Researcher: The target is a universal stress protein from Chitinophagaceae.

Target sequence: MTNILVPTDFTAYSLMMAEQAMKNGNYEKCNIVLFHAFQPPVSPLDMLGAGHRDPSCELMSEPFRQACKQLKDSHGSRINKIIVRCMTGSTRSVFRNFVEANDIDLIYCPEDYYFKPVHDRSVDPQFLFKKCGVPVLKSGVRKTEPVYEQPFMPSFPMAAQ

Starting minibinder: GNLPPFEVTKKDGKYVVKILPAADLYEVHVDEDVHDGYLYMFVTNKETKKVWIVRVPVKDIKQ

Structure prediction before any mutation:
Amino acid sequence: MTNILVPTDFTAYSLMMAEQAMKNGNYEKCNIVLFHAFQPPVSPLDMLGAGHRDPSCELMSEPFRQACKQLKDSHGSRINKIIVRCMTGSTRSVFRNFVEANDIDLIYCPEDYYFKPVHDRSVDPQFLFKKCGVPVLKSGVRKTEPVYEQPFMPSFPMAAQ
Amino acid sequence: GNLPPFEVTKKDGKYVVKILPAADLYEVHVDEDVHDGYLYMFVTNKETKKVWIVRVPVKDIKQ
């Protein structure tokens, strides 16, 4: 069983990255850990708010949750589970502990990875991946099968998954 | 499953999607950012909750 960490910003594109992480190698079967890091709250008001809510609950839309389930189910011979794991912390020391605690074997982060914060406390994961004790794969096959179906308007590629 | 045809436009810096002719059956969540010339989105059937990950080349989007 291979545990693959993939950074997520809870977008449709980030789940395409997760699919590419699985397809990037000859893994017999894998777990996909969708990773997001948050800065700890730093003010008394932020601490009160953060103590009562996990920010990931607000960031995970229902389509994202359903797409994770469908991605796992459609690749059930190769994907054992897809899970979201958030880390509170911004240091490489905390991330190395996270890697060990979650049995991460490798990180998939393509070279064209683009960080945009989706939350005020979102952390760019790329710094965390440096010297983290596991390989970071930066290249992979960018495969999405477009579906062209536009009987009344210019055709747009659409992928059925 | 096939999706019905849809239209994407850019209005005030944001992408707007309309699914033709079945707009009431589907819900769309468009990513804010473009990747490698493509706009990615979730398209959800409201009745079945089935979700597709769909991409559209931005060069074909009307402004």
């Amino acid at each position: 069983m291979t545990n693959i960490l993939v950074p997520t910003d809870f977008t449709a594109y980030s789940l395409m990255m997760a699919e590419q992480a699985m397809k990037n190698g000859n893994y017999e079967k894998c777990n996909i850990v969708l990773f997001h890091a948050f800065q700890p709250p730093v003010s008394p008001l932020d601490m009160l708010g953060a103590g009562h809510r996990d920010p990931s609950c607000e960031l995970m839309s229902e389509p994202f949750r359903q797409a994770c389930k469908q991605l796992k189910d459609s690749h059930g011979s190769r994907i054992n589970k897809i899970i979201v794991r958030c880390m509170t912390g911004s240091t490489r020391s905390v991330f190395r502990n996270f890697v060990e605690a979650n049995d991460i074997d490798l990180i998939y982060c393509p070279e064209d990875y683009y960080f945009k914060p989706v939350h005020d406390r979102s952390v760019d994961p790329q710094f965390l991946f440096k010297k983290c004790g596991v390989p970071v794969l930066k290249s992979g096959v960018r495969k999405t099968e477009p579906v062209y179906e536009q009987p009344f308007m210019p055709s747009f590629p659409m992928a059925a998954q | 499953g096939n999706l019905p045809p849809f239209e994407v436009t850019k209005k005030d810096g944001k992408y707007v999607v309309k699914i033709l002719p079945a707009a009431d059956l589907y819900e769309v969540h468009v990513d804010e950012d473009v990747h490698d010339g493509y706009l990615y989105m979730f398209v959800t059937n409201k009745e079945t909750k089935k979700v597709w990950i769909v991409r559209v080349p931005v060069k074909d989007i009307k402004q």

Modeller: All structures and binding outcomes here are computed, with no experiment behind them.

Researcher: Round one makes the binder replacements D36S, I53V and P57F. Only I53 meets the target, grazing A12 and L15. Would this variant outcompete the starting design?

Modeller: Plausibly not; they look evenly matched in the predictions. In a shifted pose, S36 hydrogen-bonds to target D112, V53 rests against target A12 and F152, and F57 against target K143. The new contacts bring no apparent advantage, so the start remains the current lead.

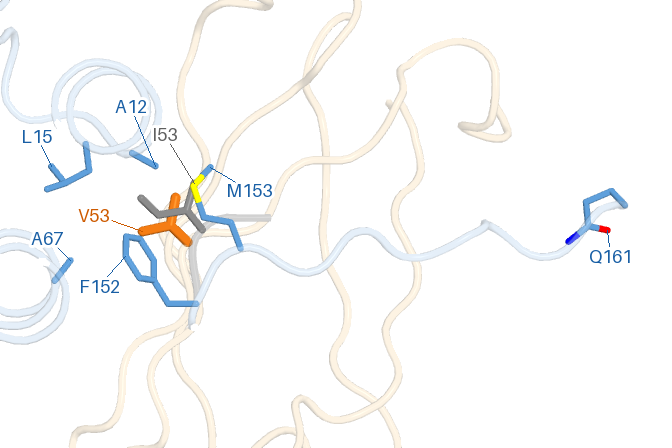
Binder I53V near target A12, L15 and F152, with the old side chain gray, the new one orange and target residues blue. Dashes in these pictures mark polar contacts in a single prediction; the text goes by what most predictions agree on, which may be fewer bonds.

Researcher: Binder F42 nestles among target T11, A12, L15, P63, F64 and A67. K49 brushes target Q66 and Q70, and G1 is free. Is predicted binding better after G1A, F42Q and K49R, or not?

Modeller: It's much worse, and no reliable pose emerges. A polar amide probably suits that largely hydrophobic patch poorly, though F42Q isn't tested alone.

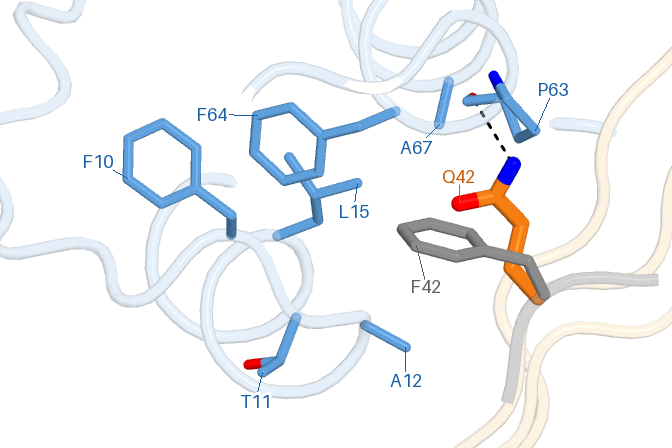
Binder F42Q with target A12, L15, P63 and F64.

Researcher: Next, F42Q comes with V56A and K62M, at binder positions lacking steady target contact. Does that sacrifice binding strength?

Modeller: Yes, a great deal is predicted to go, and again the binder has no convincing placement. The shared loss of F42 is the likeliest cause.

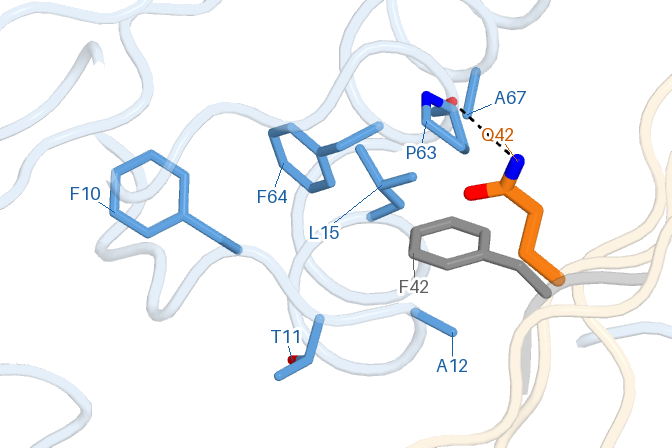
Binder F42Q beside target L15, F64 and A67.

Researcher: Are L3A, Y38V and F42A expected to enhance or reduce affinity? Of those binder residues, only F42 engages the target.

Modeller: They're expected to reduce it. A42 only skims target A12 and A67, the pose moves, and binder V51 loses target P63 and Q66. A methyl group is presumably too small to fill the ring's space.

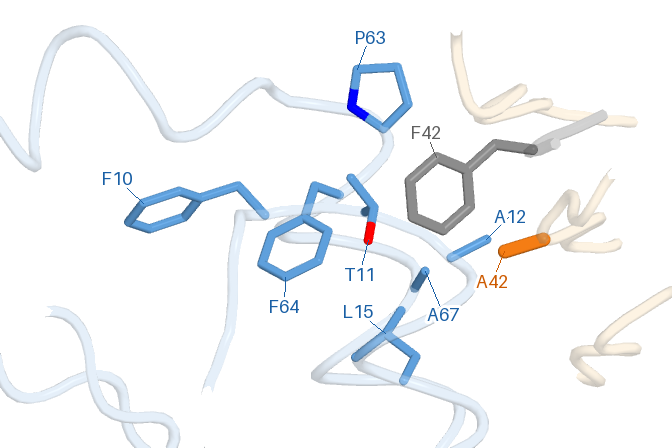
Binder F42A with target A12, P63 and A67.

Researcher: Binder H29 lies against target P63, while D31 touches target T11 and A12 and hydrogen-bonds to the backbone of A12 and Y13. I61 makes no lasting contact. I'm curious whether H29W, D31E and I61D leave the target more firmly bound.

Modeller: No, less firmly, by prediction. W29 and E31 keep those same partners in a shifted pose, and D61 stays clear of the target. The contacts don't explain the drop.

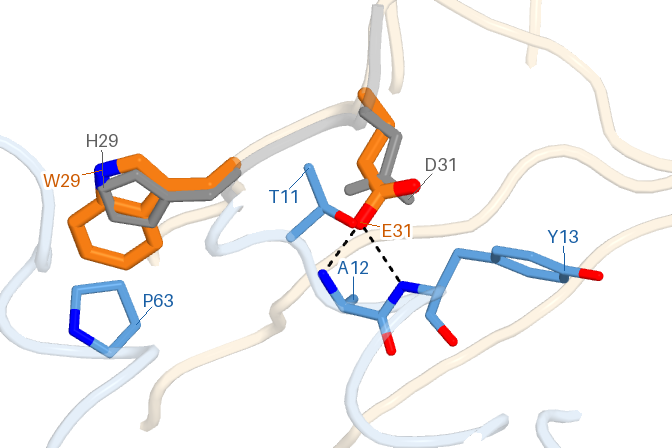
Binder D31E and H29W with target T11, A12, Y13 and P63.

Researcher: Binder D33 forms a salt bridge with target K116; N2 and L3 have no steady partner. Would N2P, L3P and D33P outcompete the current lead?

Modeller: Plausibly not; the predictions are about level. P33 leans on target Y114 and K116, and P3 grazes target M153. Nonpolar contact may compensate for the lost salt bridge.

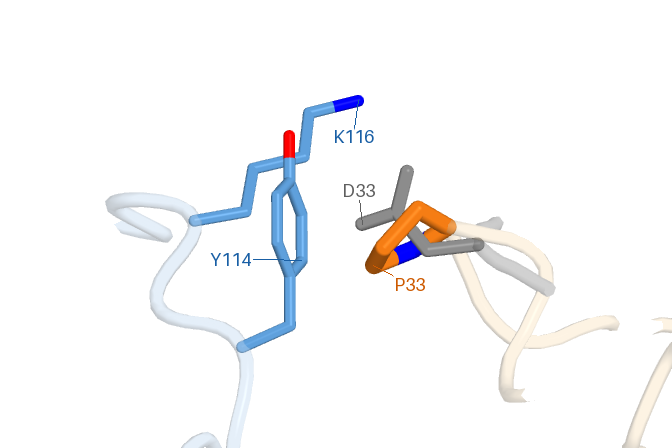
Binder D33P with target Y114 and K116.

Researcher: Binder V51 touches target P63 and Q66, with a backbone hydrogen bond to Q70. K50 brushes target Q70, and I53 target A12 and L15. Is binding better after K50F, V51I and I53V?

Modeller: No, it's predicted to be worse. I51 adds contact with target A67, F50 reaches target P157, and V53 rests on target A12. But the pose shifts and binder F6 leaves target F156, so perhaps the extra bulk displaces more than it gains.

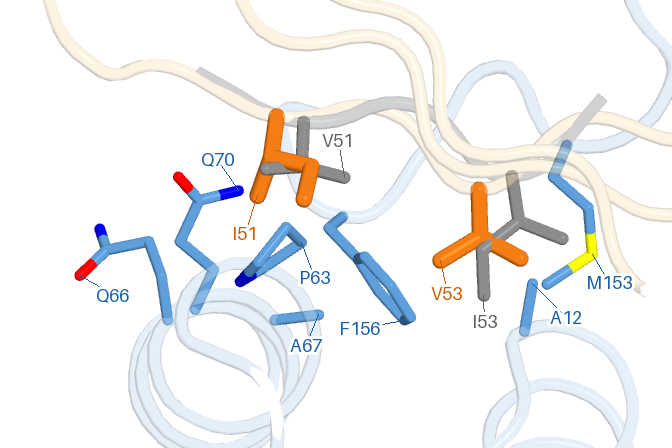
Binder V51I and I53V with target A12, P63, Q66, A67 and Q70.

Researcher: Do Y40I, F42E and D60L sacrifice strength? Binder Y40 lies against target Y13 and M16, F42 fills its hydrophobic patch, and D60 is unengaged.

Modeller: Yes, heavily, according to the model, which finds no dependable pose. Burying a carboxylate in place of F42 is probably costly, and losing the Y40 ring may add to that.

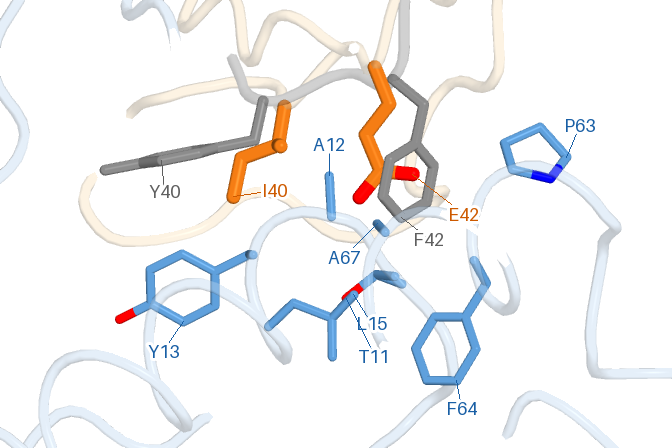
Binder F42E and Y40I, laid onto the earlier design's pose, with target Y13, L15 and F64.

Researcher: Binder D31 bonds to the target backbone, H35 sits against target Y13, and R55 grazes target P146. Should D31E, H35D and R55F enhance or reduce affinity?

Modeller: A sharp reduction is expected, with no trustworthy pose. E31 keeps its contacts in round five, so suspicion falls more on H35D or R55F.

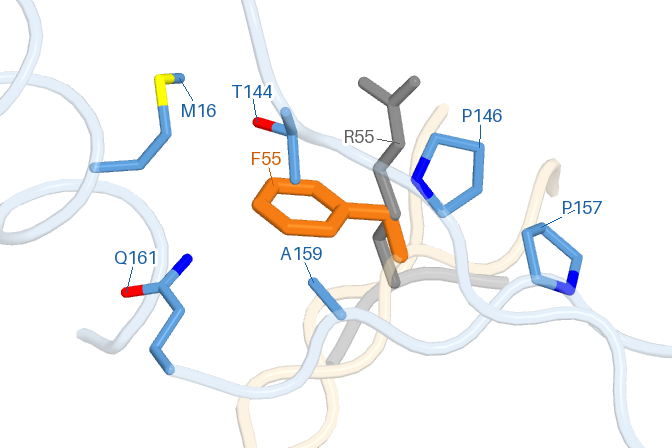
Binder R55F, laid onto the earlier design's pose, with target M16, T144 and P146.

Researcher: Now D33Q, H35D and V51N change the binder residues facing target K116, Y13 and the P63 helix, respectively. Is the target held more firmly?

Modeller: Far less firmly in the prediction, which settles on no clear pose. H35D recurs, and aspartate may be a poor partner for the target's Y13 ring. N51 also makes a nonpolar contact polar, so the blame is uncertain.

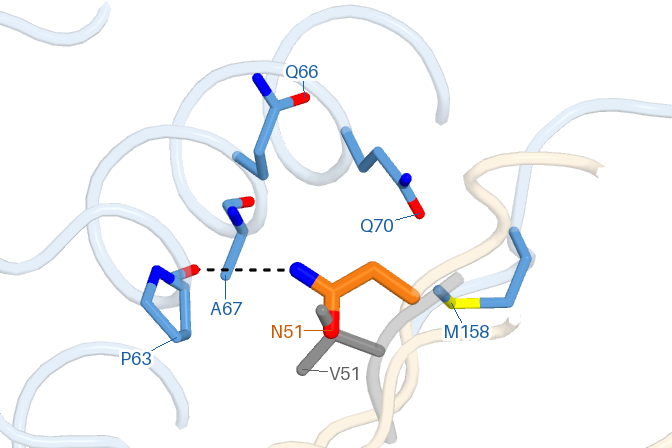
Binder V51N with target P63, Q66, A67 and Q70.

Researcher: Binder F6 touches target F156, V51 sits on target P63 and Q66, and D36 is free. Would F6K, D36E and V51F outcompete the current lead?

Modeller: No, the variant would plausibly lose. K6 is modelled forming a salt bridge with target E149, but E36 approaches the like-charged target D112. F51 moves to target A67 and Q70 without valine's backbone hydrogen bond. Repulsion and excess bulk could both contribute.

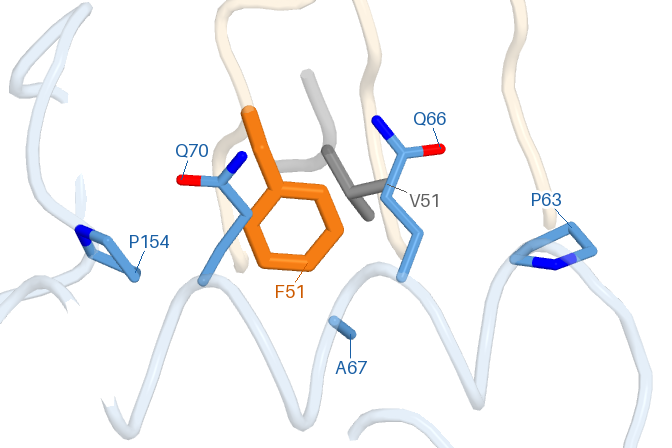
Binder V51F with target P63, Q66, A67 and Q70.

Researcher: Is binding better after L3E, F6H and F42E? Binder L3 has no steady partner, while F6 and F42 both make hydrophobic target contacts.

Modeller: It's predicted to be much worse, with no credible pose. As in round eight, a charge at binder position 42 is the obvious suspect.

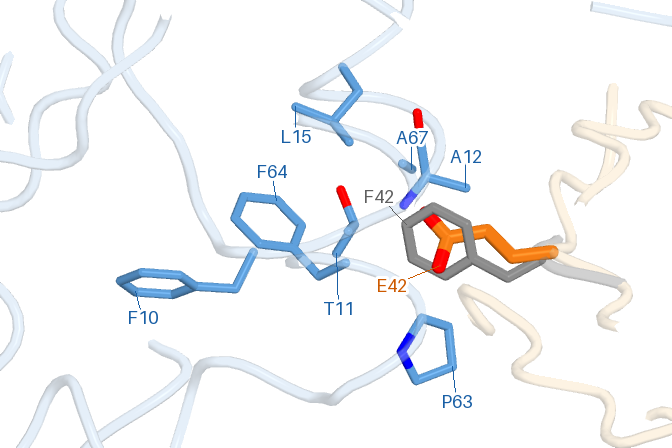
Binder F42E, laid onto the earlier design's pose, with target L15, P63 and F64.

Researcher: Do F42Y, K50R and R55P sacrifice strength? Binder F42 occupies its patch, while K50 and R55 just reach target Q70 and P146, respectively.

Modeller: Yes, the computed loss is large. Y42 hydrogen-bonds to the target's A12 backbone but lacks contact with target T11 and L15, and binder D31 loses its bond to target Y13. Even an added hydroxyl may not fit, though P55, now against target Y148, could also distort its strand.

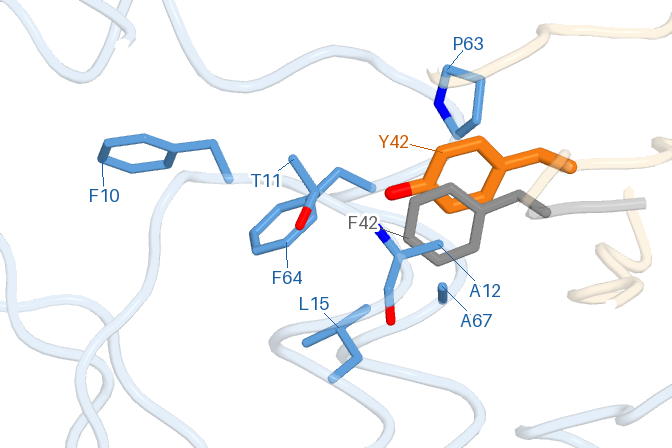
Binder F42Y with target T11, A12, L15 and F64.

Researcher: Are L3P, A23P and H29Q expected to enhance or reduce affinity? Of these binder residues, only H29 touches the target, at P63.

Modeller: They're expected to enhance it, and this becomes the current lead. Q29 hydrogen-bonds to target S61 and P3 meets target Q150, although binder F6 leaves target F156. The flexible amide may suit this polar edge, and prolines may stiffen the loops, but their effects can't be separated.

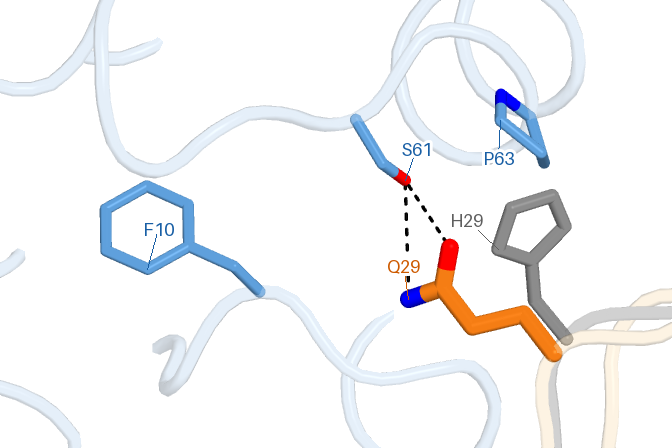
Binder H29Q with target F10, S61 and P63.

Researcher: Binder Q29 now bonds to target S61, E32 pairs with target K116, and H35 touches target Y13. Do Q29G, E32F and H35Q give a firmer hold than the current lead?

Modeller: No, the modelled hold is far weaker. Q35 keeps target Y13 and hydrogen-bonds to target K116, but G29 and F32 have no steady partners. Binder D31 slips off target T11 and A12, and binder D33 nears the like-charged target D9. Losing those polar anchors probably unseats the loop.

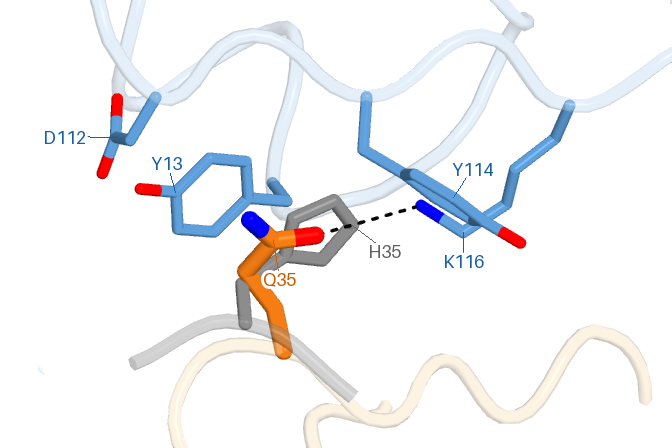
Binder H35Q with target Y13, D112, Y114 and K116.

Researcher: Would F42S, I53M and D60N outcompete the current lead? Binder F42 and I53 both touch target A12 and L15, while D60 is free.

Modeller: No, they're predicted to lose badly. M53 extends to target M16 and N60 hydrogen-bonds to target E149, but S42 only grazes target A12. Those gains apparently can't offset the emptied hydrophobic patch.

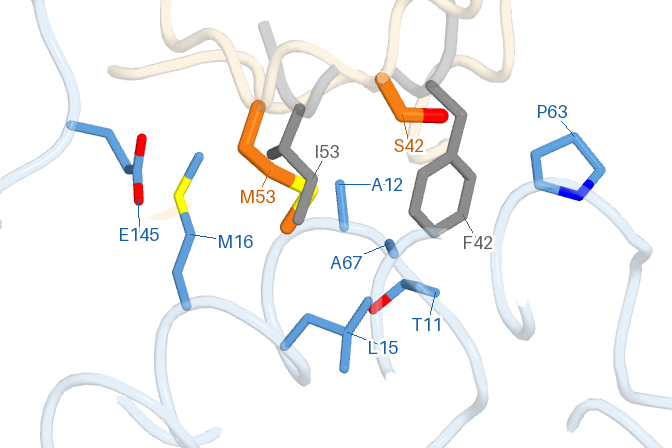
Binder I53M and F42S with target A12, L15, M16 and P63.

Researcher: In the current lead, binder D33 touches target Y114 and forms a salt bridge with K116; G1 and A22 are unengaged. Is binding better after G1S, A22D and D33L?

Modeller: Better, yes, in the prediction, and all three are carried forward. L33 lies against target Y114 and K116, binder I53 reaches target M16, and S1 and D22 stay free. Leucine may suit the tyrosine ring and lysine's hydrocarbon stem, though it isn't tested alone.

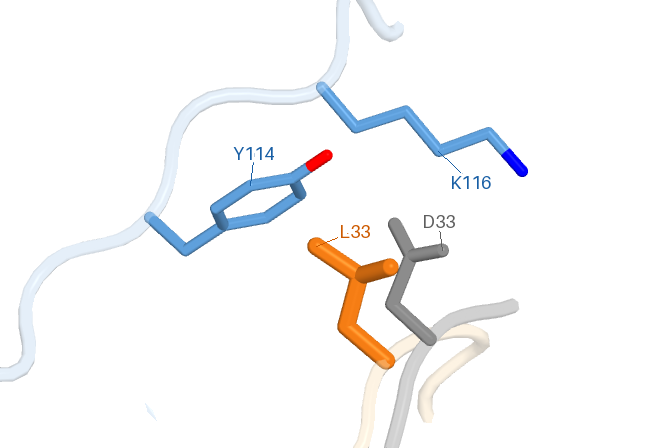
Binder D33L with target Y114 and K116.

Researcher: Do V43I, V56I and D60N sacrifice strength? None of those binder positions has steady target contact.

Modeller: No, predicted strength improves, and these are kept. I56 meets target Y148, N60 brushes target Q150, and I43 makes no contact. In the shifted pose, binder V8 gains a backbone hydrogen bond to target Q150, and binder D36 and Y38 engage target K143. The broader interface may explain the gain.

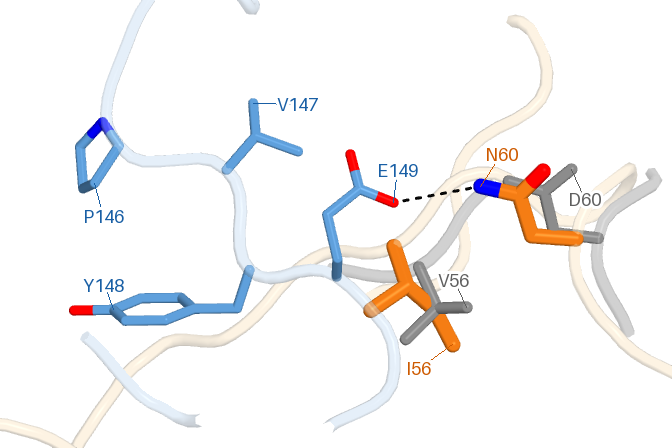
Binder V56I and D60N with target P146, V147, Y148 and E149.

Researcher: Which design comes out best overall?

Modeller: That one, with a confidently modelled interface and predicted binding far better than the start's.

Final sequence: SNPPPFEVTKKDGKYVVKILPDPDLYEVQVDELVHDGYLYMFITNKETKKVWIVRIPVKNIKQ

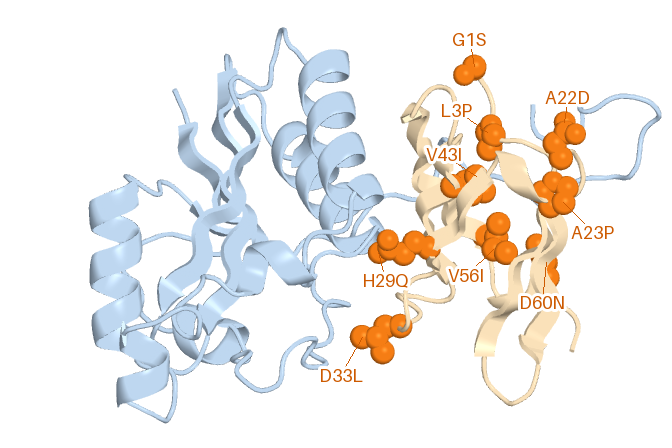
The whole final complex, target pale blue and binder pale orange, with side chains that differ from the start as orange spheres.

Researcher: What does this target want from a binder?

Modeller: Above all, the predictions favor phenylalanine at binder position 42, against target A12, L15, P63, F64 and A67. Every variant with a smaller, polar or charged residue there fares worse, as does the one with tyrosine. Around it they favor aromatic Y40 by target Y13 and M16, compact V51 by target P63, and aliphatic I53.

In the binder's 29–35 stretch, they favor Q29 bonding to target S61, D31 to the target backbone, acidic E32 paired with target K116, nonpolar L33 against target Y114, and H35 against target Y13. Binder I56 extends the interface to target Y148.

They disfavor variants with aspartate at binder position 35, bulkier or polar residues at 51, or the loop's polar anchors removed. Since replacements always come in groups, these single-position preferences remain inferences.